# Fitting a helical minibinder to a plant bHLH protein

The target was a protein with a basic helix-loop-helix (bHLH) domain, from the flowering plant group Pentapetalae. Its binding site was a long, mostly helical surface, rich in leucine and isoleucine and bordered by polar and charged side chains.

Target sequence: MSSRRSRSRQSGASAEITDAQITDLVSKLQQLIPELRARRSDKVSSAKVLQETCNYIKNLHREVDDLSDRLSELLANTDSNSAQAAIIRSLLM

The binder was a 91-residue miniprotein that laid two long helices against this surface.

Starting binder sequence: MSIKEYKRELKKIIRKLERLAYNRKEISKDFKELVKGLKEEYSEEERKEMIDKQQKILKDIYKRAKIVKKEFKELLEEAEELEEALEEENN

This is the structural model for those sequences.
């Protein structure tokens, strides 16, 4: 009759503990993502959290990929004969 | 994917994302400092110190940018794989 009861009970207890750990980990991800941290986080699904994590990673990469363009724009907006422009040129070489 | 494996992947993503976000934040701070220094006027006597300071800022930006670029692809792949695994479970 209840030959599966002990395994089911132990599995249920393990699943509950694991679920609590997963909930905590998802909450930590939400706090790392600015878009989700500013909103009501308790209404965001795990799937949405992971989707926004991927978007945030892409944004971080894009910001870093643009570093050389940003430095070149800074040089172009500085007086070409100024001490500041000379410093930038020496550092980029 | 097992619950144990899912937890492990979440922990890895969190740690790597914390490192990437920290490095991006520091890059932003260093870039602002670089821009601030470029807007100031310096005497001939101050120029050497200013050059040394700006060189350090650029080297720090470059170092952190290498970290972000090196780890970006792996982290994105891990996060996308976990997202896909969750989507399949919901179908």
């Amino acid at each position: 009759m209840s030959s599966r009861r002990s395994r089911s009970r132990q599995s249920g207890a393990s699943a509950e503990i694991t679920d609590a750990q997963i909930t905590d980990l998802v909450s930590k991800l939400q706090q790392l993502i600015p878009e989700l941290r500013a909103r009501r986080s308790d209404k965001v699904s795990s799937a949405k959290v992971l989707q926004e994590t991927c978007n945030y990673i892409k944004n971080l990469h894009r910001e870093v990929d643009d570093l050389s363009d940003r430095l070149s724009e800074l040089l172009a907006n500085t007086d070409s004969n100024s001490a500041q422009a000379a410093i930038i040129r020496s550092l980029l070489m | 994917m097992s619950i144990k494996e899912y937890k492990r992947e979440l922990k890895k993503i969190i740690r790597k994302l914390e490192r990437l976000a920290y490095n991006r934040k520091e890059i932003s701070k260093d870039f602002k400092e670089l821009v601030k220094g470029l807007k100031e006027e310096y005497s001939e006597e101050e120029r050497k110190e200013m050059i040394d300071k700006q060189q350090k800022i650029l080297k720090d930006i470059y170092k952190r940018a290498k970290i972000v670029k090196k780890e970006f692809k792996e982290l994105l792949e891990e996060a996308e794989e976990l997202e896909e695994a969750l989507e399949e479970e919901n179908n």

All structures and changes in binding described here were computed, and none was measured. Each mutant was made from the best design so far and compared with it, and every substitution was in the binder.

## The middle of the site and its flanks

Arg24Trp, in the binder's first helix, was predicted to strengthen binding. The arginine had rested against target Leu60 and formed a salt bridge with Glu63. Tryptophan held on to target Glu63 through a hydrogen bond and also lay against Val64 and Leu67, while binder Phe72 picked up target Leu60. The gain may have come from reaching more hydrophobic surface while still giving the glutamate a partner. Trp24 was carried forward.

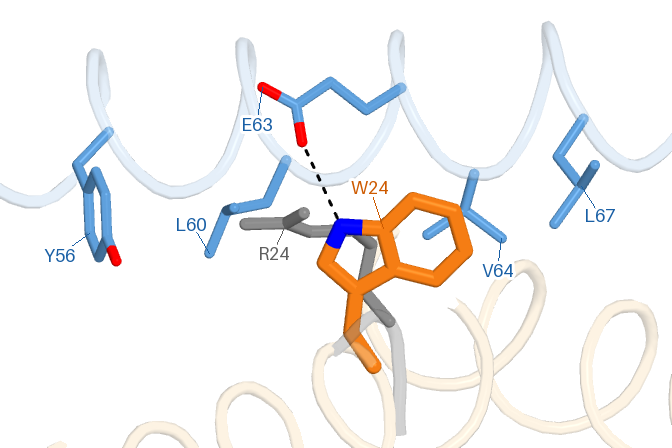
Arg24Trp, with the old side chain in gray, the new one in orange, and target Tyr56, Leu60, Glu63, Val64 and Leu67 in blue. These views use one predicted model apiece and draw its polar contacts as dashes; a bond that most other predictions lack is treated as absent in the text.

A mutant combining Ile14Met, Phe31Met, Lys69Ile and Glu89Ser was computed to be highly unfavorable. In the first helix, Ile14 had touched target Leu25, Lys28 and Leu29, and Phe31 had covered target Leu67 and Leu71. In the second, Lys69 had formed a salt bridge with target Asp65, while Glu89 had no lasting partner. The mutant could not be placed reliably on the target, and no single substitution could be blamed. All were discarded.

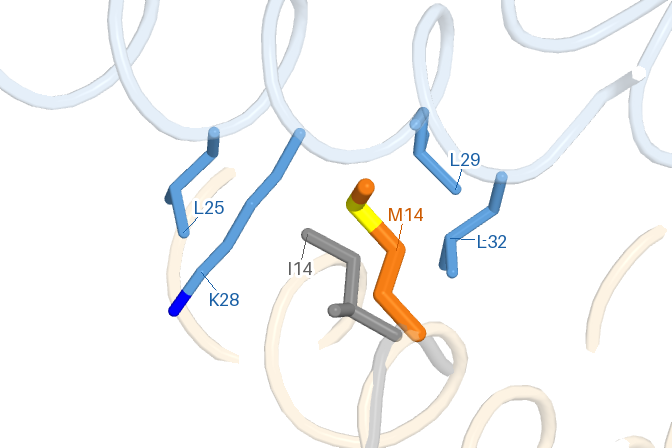
Ile14Met, overlaid on the earlier design's pose, near target Leu25, Lys28, Leu29 and Leu32.

Gln55Met, in the second helix, was predicted to be severely damaging. The glutamine had made no consistent contact with the target, yet replacing its polar amide with a nonpolar thioether left the binder's position uncertain. The contacts did not explain this result, and Gln55 stayed.

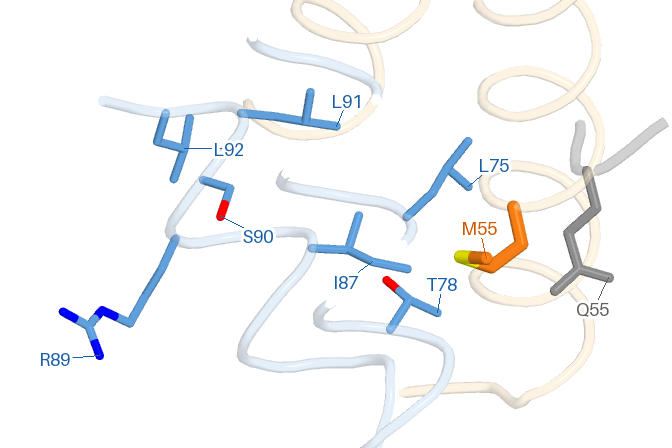
Gln55Met, with target residues including Leu75, Thr78, Leu91 and Leu92.

Tyr62Phe was predicted to weaken binding greatly. From the second helix, the tyrosine had lain against target Leu71, Ser72 and Leu75. Phenylalanine instead met target Leu71 and Leu92 as the binder shifted, and binder Trp24 and Lys69 lost their packing against target Leu67 and Asp65, respectively. Since the side chains differ only by a hydroxyl, that polar tip may have helped set the alignment of the helices. Tyrosine was retained.

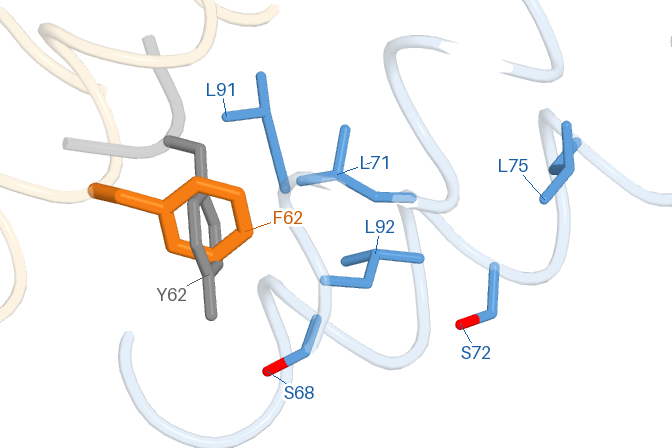
Tyr62Phe among target Ser68, Leu71, Ser72, Leu75, Leu91 and Leu92.

## Around the binder's two ends

Together, Glu83Leu and Leu86Ala were predicted to be advantageous. Near the end of the second helix, Glu83 had leaned on target Leu50 and Gln51, and leucine kept both while adding Ala47. Binder Leu86 had touched that alanine, whereas the smaller Ala86 only grazed target Leu50. At the other end of the chain, binder Ile3 gained contact with target Thr18. Leucine at 83 plausibly suited this largely nonpolar patch better than a carboxylate, although neither substitution was tested alone. Both were kept.

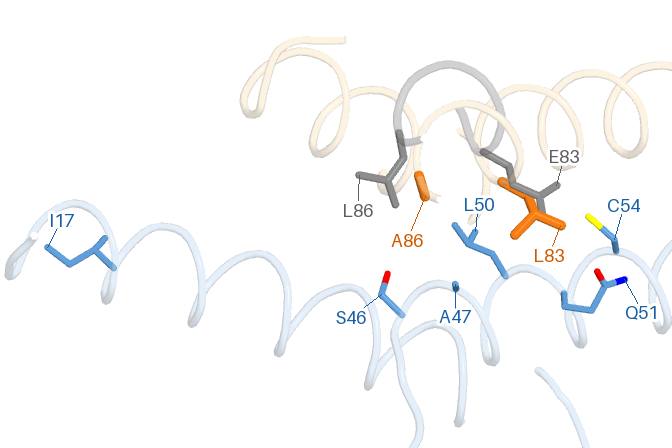
Glu83Leu and Leu86Ala, with target residues including Ser46, Ala47, Leu50 and Gln51.

Tyr6Trp, early in the first helix, was computed to be strongly unfavorable. Tyrosine had contacted target Ile22 and Leu50 and made a hydrogen bond to Ser46. Of these, tryptophan kept only Leu50. Its larger ring probably could not reproduce tyrosine's combination of fit and a well-placed hydroxyl, and the mutant was dropped.

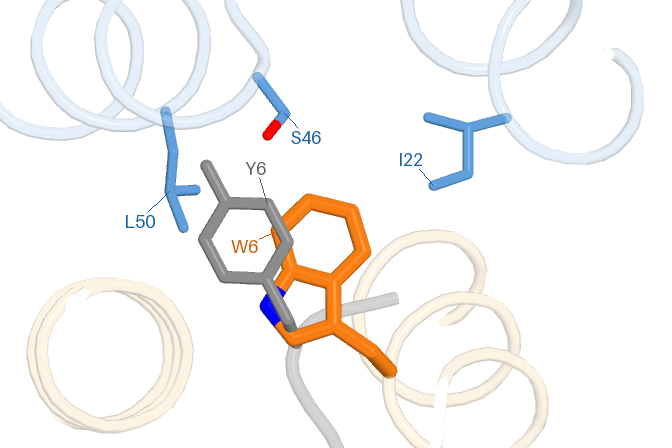
Tyr6Trp beside target Ile22, Ser46 and Leu50.

One helical turn away, Ile3Lys was computed to be favorable. Isoleucine had touched target Thr18, whereas lysine lay against target Asp19 and formed a salt bridge with it. Farther along the helix, binder Ile14 gained contact with target Lys28, and binder Glu18 formed a salt bridge with the same residue. A positive charge facing the aspartate was a likely source of the benefit. Lys3 joined the best design so far.

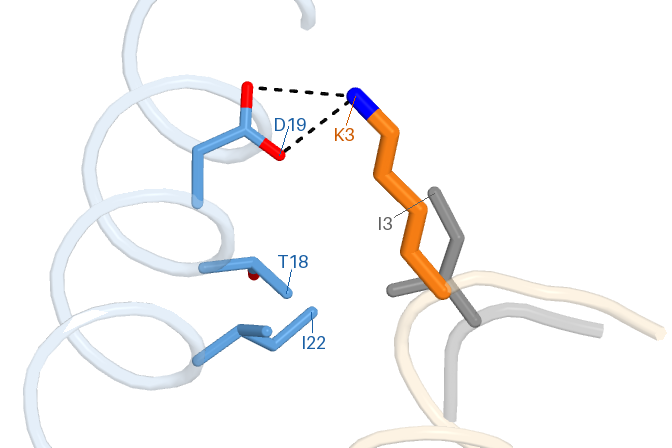
Ile3Lys near target Thr18, Asp19 and Ile22.

Pairing Lys3Ile with Tyr6Arg was predicted to weaken binding sharply. The return to isoleucine removed the salt bridge to target Asp19. Arginine at 6 still reached target Ile22, but lost Leu50 and the hydrogen bond to Ser46, perhaps because a flexible, charged chain was a poor replacement for an aromatic ring. Either substitution could have contributed, and neither was kept.

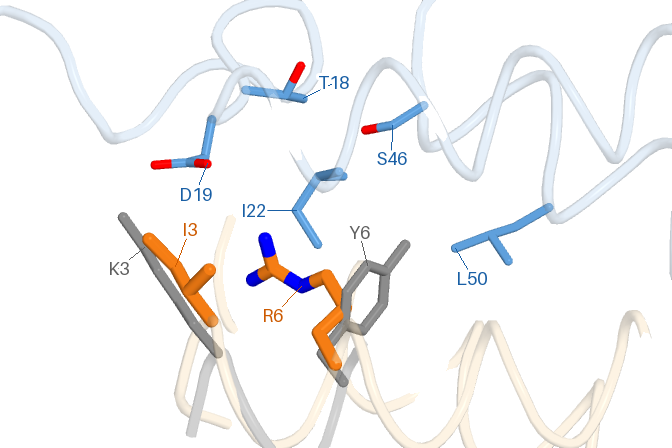
Lys3Ile and Tyr6Arg with target Thr18, Asp19, Ile22, Ser46 and Leu50.

The combination of Tyr6Ile, Glu18Asp, Leu83Glu and Ala86Leu was predicted to be very damaging. Binder Ile6 retained only target Ile22. The shorter Asp18 lost the salt bridge to target Lys28 and scarcely reached Leu32. The other two substitutions reversed the earlier favorable pair, so binder Glu83 gave up target Ala47, while binder Leu86 met target Ser46, Ala47 and Leu50. The cost could not be divided among these changes, and the mutant was set aside.

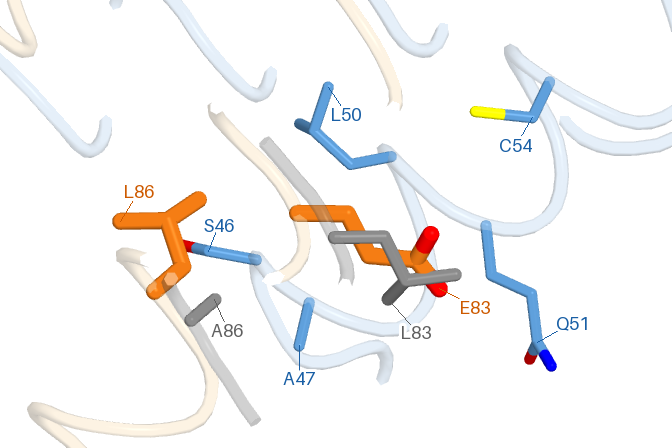
Leu83Glu and Ala86Leu facing target Ser46, Ala47, Leu50, Gln51 and Cys54.

## Along the edges of the helices

Glu18Gln, in the first helix, was computed to be highly unfavorable. Glutamate had paired with target Lys28 and rested on Leu32, and with glutamine no dependable arrangement of the complex emerged. These side chains have nearly the same size and shape, which suggested that the negative charge mattered, though not necessarily through that particular salt bridge. Glu18 remained.

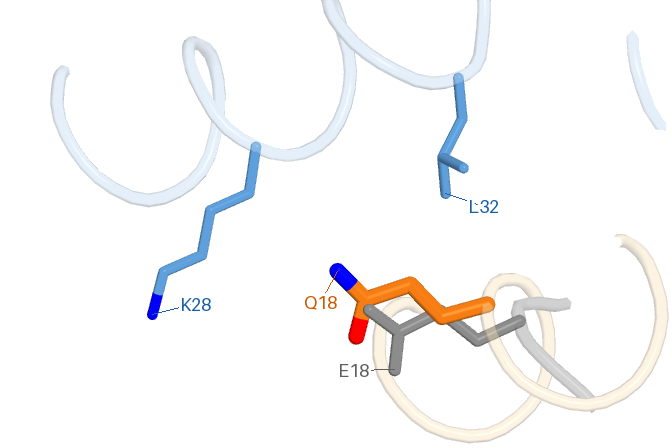
Glu18Gln next to target Lys28 and Leu32.

In the second helix, Val68Asn was predicted to weaken binding greatly. Valine had made a hydrophobic contact with target Val64, and the mutant had no well-defined position on the target. Asparagine is more polar and generally a poor helix former, which may have mattered among these particular neighbors, but the original contact hardly explained so large an effect. The mutant was not carried forward.

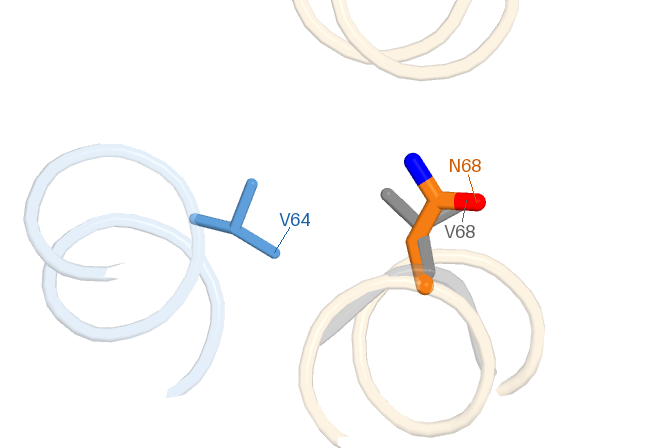
Val68Asn, overlaid on the earlier design's pose, opposite target Val64.

Glu89Met was predicted to be tolerated, with essentially no change in binding. At the far end of the second helix, neither side chain engaged the target consistently, so the added hydrophobic surface presumably had nothing to cover. The best design so far kept its glutamate.

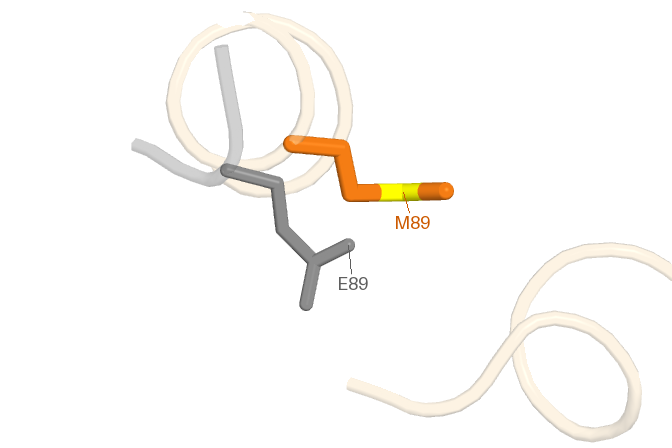
Glu89Met, with no target residue close enough to be drawn.

Glu40Gln with Ile61Val was computed to be neutral. In the binder's loop, Glu40 had lacked a stable partner, and glutamine merely brushed target Gln84. In the second helix, shortening Ile61 to valine left only a glancing contact with target Leu71. Binder Val68 also lost touch with target Val64. This packing appeared to have some slack, but the pair offered no predicted gain and was not adopted.

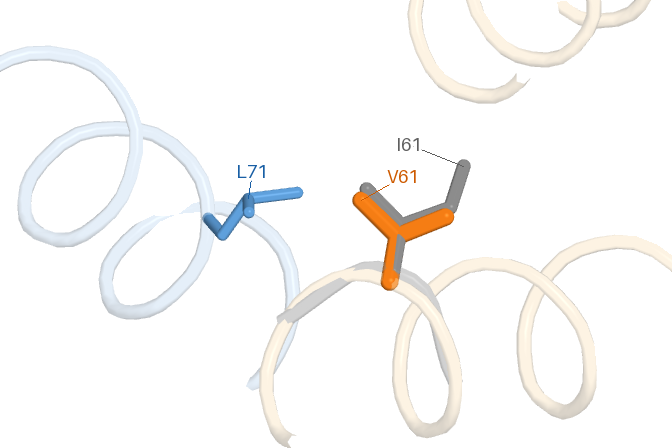
Ile61Val beside target Leu71.

## The target's acidic patch and the outlying contacts

Lys69Glu was predicted to be severely damaging. From the second helix, lysine had lain against target Val64 and Asp65 and formed a salt bridge with the aspartate. After the charge reversal, the binder could no longer be positioned with confidence. The likely cause was an attraction turned into a repulsion between carboxylates, a reading consistent with the earlier mutant containing Lys69Ile, which had also removed the positive charge. Lysine stayed.

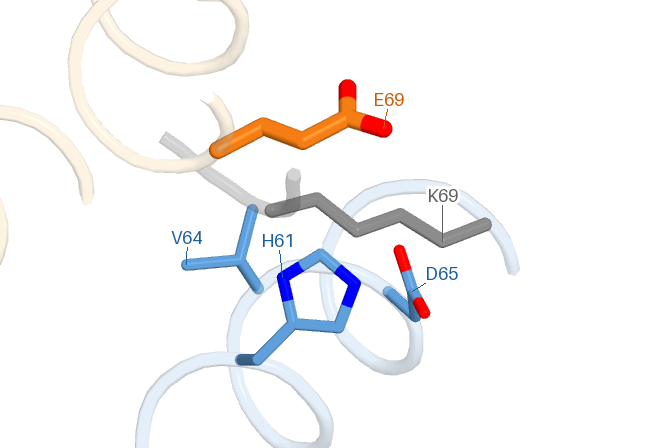
Lys69Glu facing target His61, Val64 and Asp65.

A mutant combining Lys7Ala, Trp24Lys, Val68Asn and Phe72Leu was predicted to strengthen binding. Alanine at 7 gave up lysine's hydrogen bond to target Gln21 and its packing against Gln21 and Ile22. It settled against target Ile17 instead, as did binder Lys4. Lysine at 24 lost tryptophan's contact with target Leu67, but kept Glu63 and Val64 and replaced the hydrogen bond to Glu63 with a salt bridge. Binder Asn68 touched target Val64 as valine had, and binder Leu72 covered the same target residues as phenylalanine: Leu60, His61 and Val64.

No substitution could take the credit alone. Val68Asn had been computed to be very unfavorable by itself, so its effect seemed to depend on its surroundings, possibly including the smaller side chain one turn away at 72. The salt bridge between binder Glu18 and target Lys28 also disappeared, suggesting that it was dispensable here. All four substitutions were carried forward.

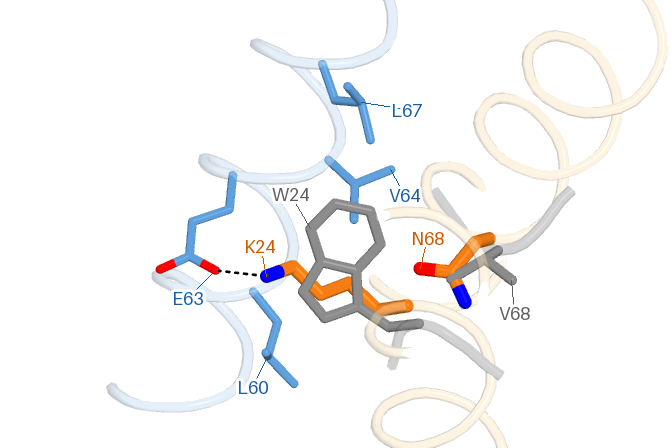
Trp24Lys and Val68Asn with target Leu60, Glu63, Val64 and Leu67.

Glu18Asp was predicted to leave binding about the same. Both side chains rested against target Leu32, and the loss of a distant hydrogen bond from binder Gln55 to the backbone of target Thr78 had no evident cost. Set beside Glu18Gln, this suggested that charge mattered more than length at position 18, although the two were tested in different backgrounds. Glutamate was retained.

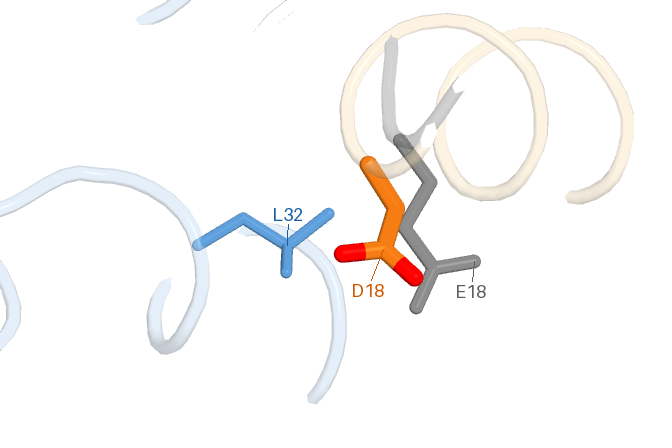
Glu18Asp next to target Leu32.

At the end of the first helix, Lys39Met was predicted to be tolerated, without benefit. Lysine had only skimmed target Arg89, and methionine made no persistent contact. Binder Arg47 also ceased to sit close to that arginine. Separating positive charges might have been expected to help, but they may have been too exposed to water to matter much. The substitution was not kept.

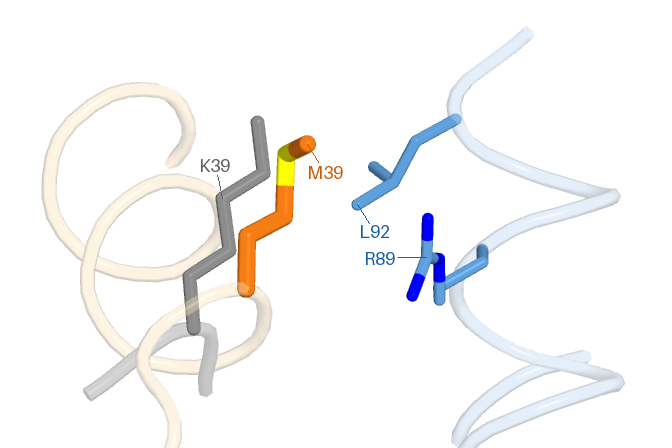
Lys39Met near target Arg89 and Leu92.

## The interface as a whole

The best design overall carried Ile3Lys, Lys7Ala, Arg24Lys, Val68Asn, Phe72Leu, Glu83Leu and Leu86Ala, and its predicted binding was far better than that of the starting design.

Final binder sequence: MSKKEYARELKKIIRKLERLAYNKKEISKDFKELVKGLKEEYSEEERKEMIDKQQKILKDIYKRAKINKKELKELLEEAEELLEAAEEENN

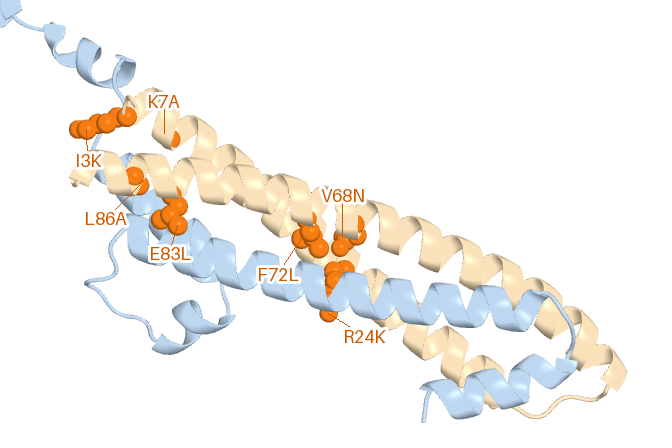
The whole final complex, with the target in pale blue, the binder in pale orange and the side chains that differ from the start as orange spheres.

The predictions favored a long hydrophobic face matched to the target's own. Binder Leu10, Ile14 and Leu17 covered target Leu25, Leu29 and Leu32, while binder Phe31 and Leu58 met target Leu71 and Leu74. Binder Leu72, Leu75 and Leu76 followed the target helix from Cys54 to Val64. These roles came from the modelled structure, since none of those positions was changed alone. Near target Ala47 and Leu50, the preferred binder pairing was leucine at 83 with alanine at 86.

Around that face, the predictions favored tyrosine at binder positions 6 and 62, where a ring and a hydroxyl appeared to work together. They also favored lysines at 3 and 69, opposite target Asp19 and Asp65, and an acidic residue at 18. At 24, the better designs offered target Glu63 a polar partner while also reaching Val64, as both tryptophan and lysine did.

The changes to avoid, by these predictions, were replacing either tyrosine, neutralizing position 18, reversing the charge at 69, putting methionine at 55, and introducing Asn68 without its accompanying substitutions. Methionine at the peripheral positions 39 and 89, where it found no steady partner, brought no predicted benefit.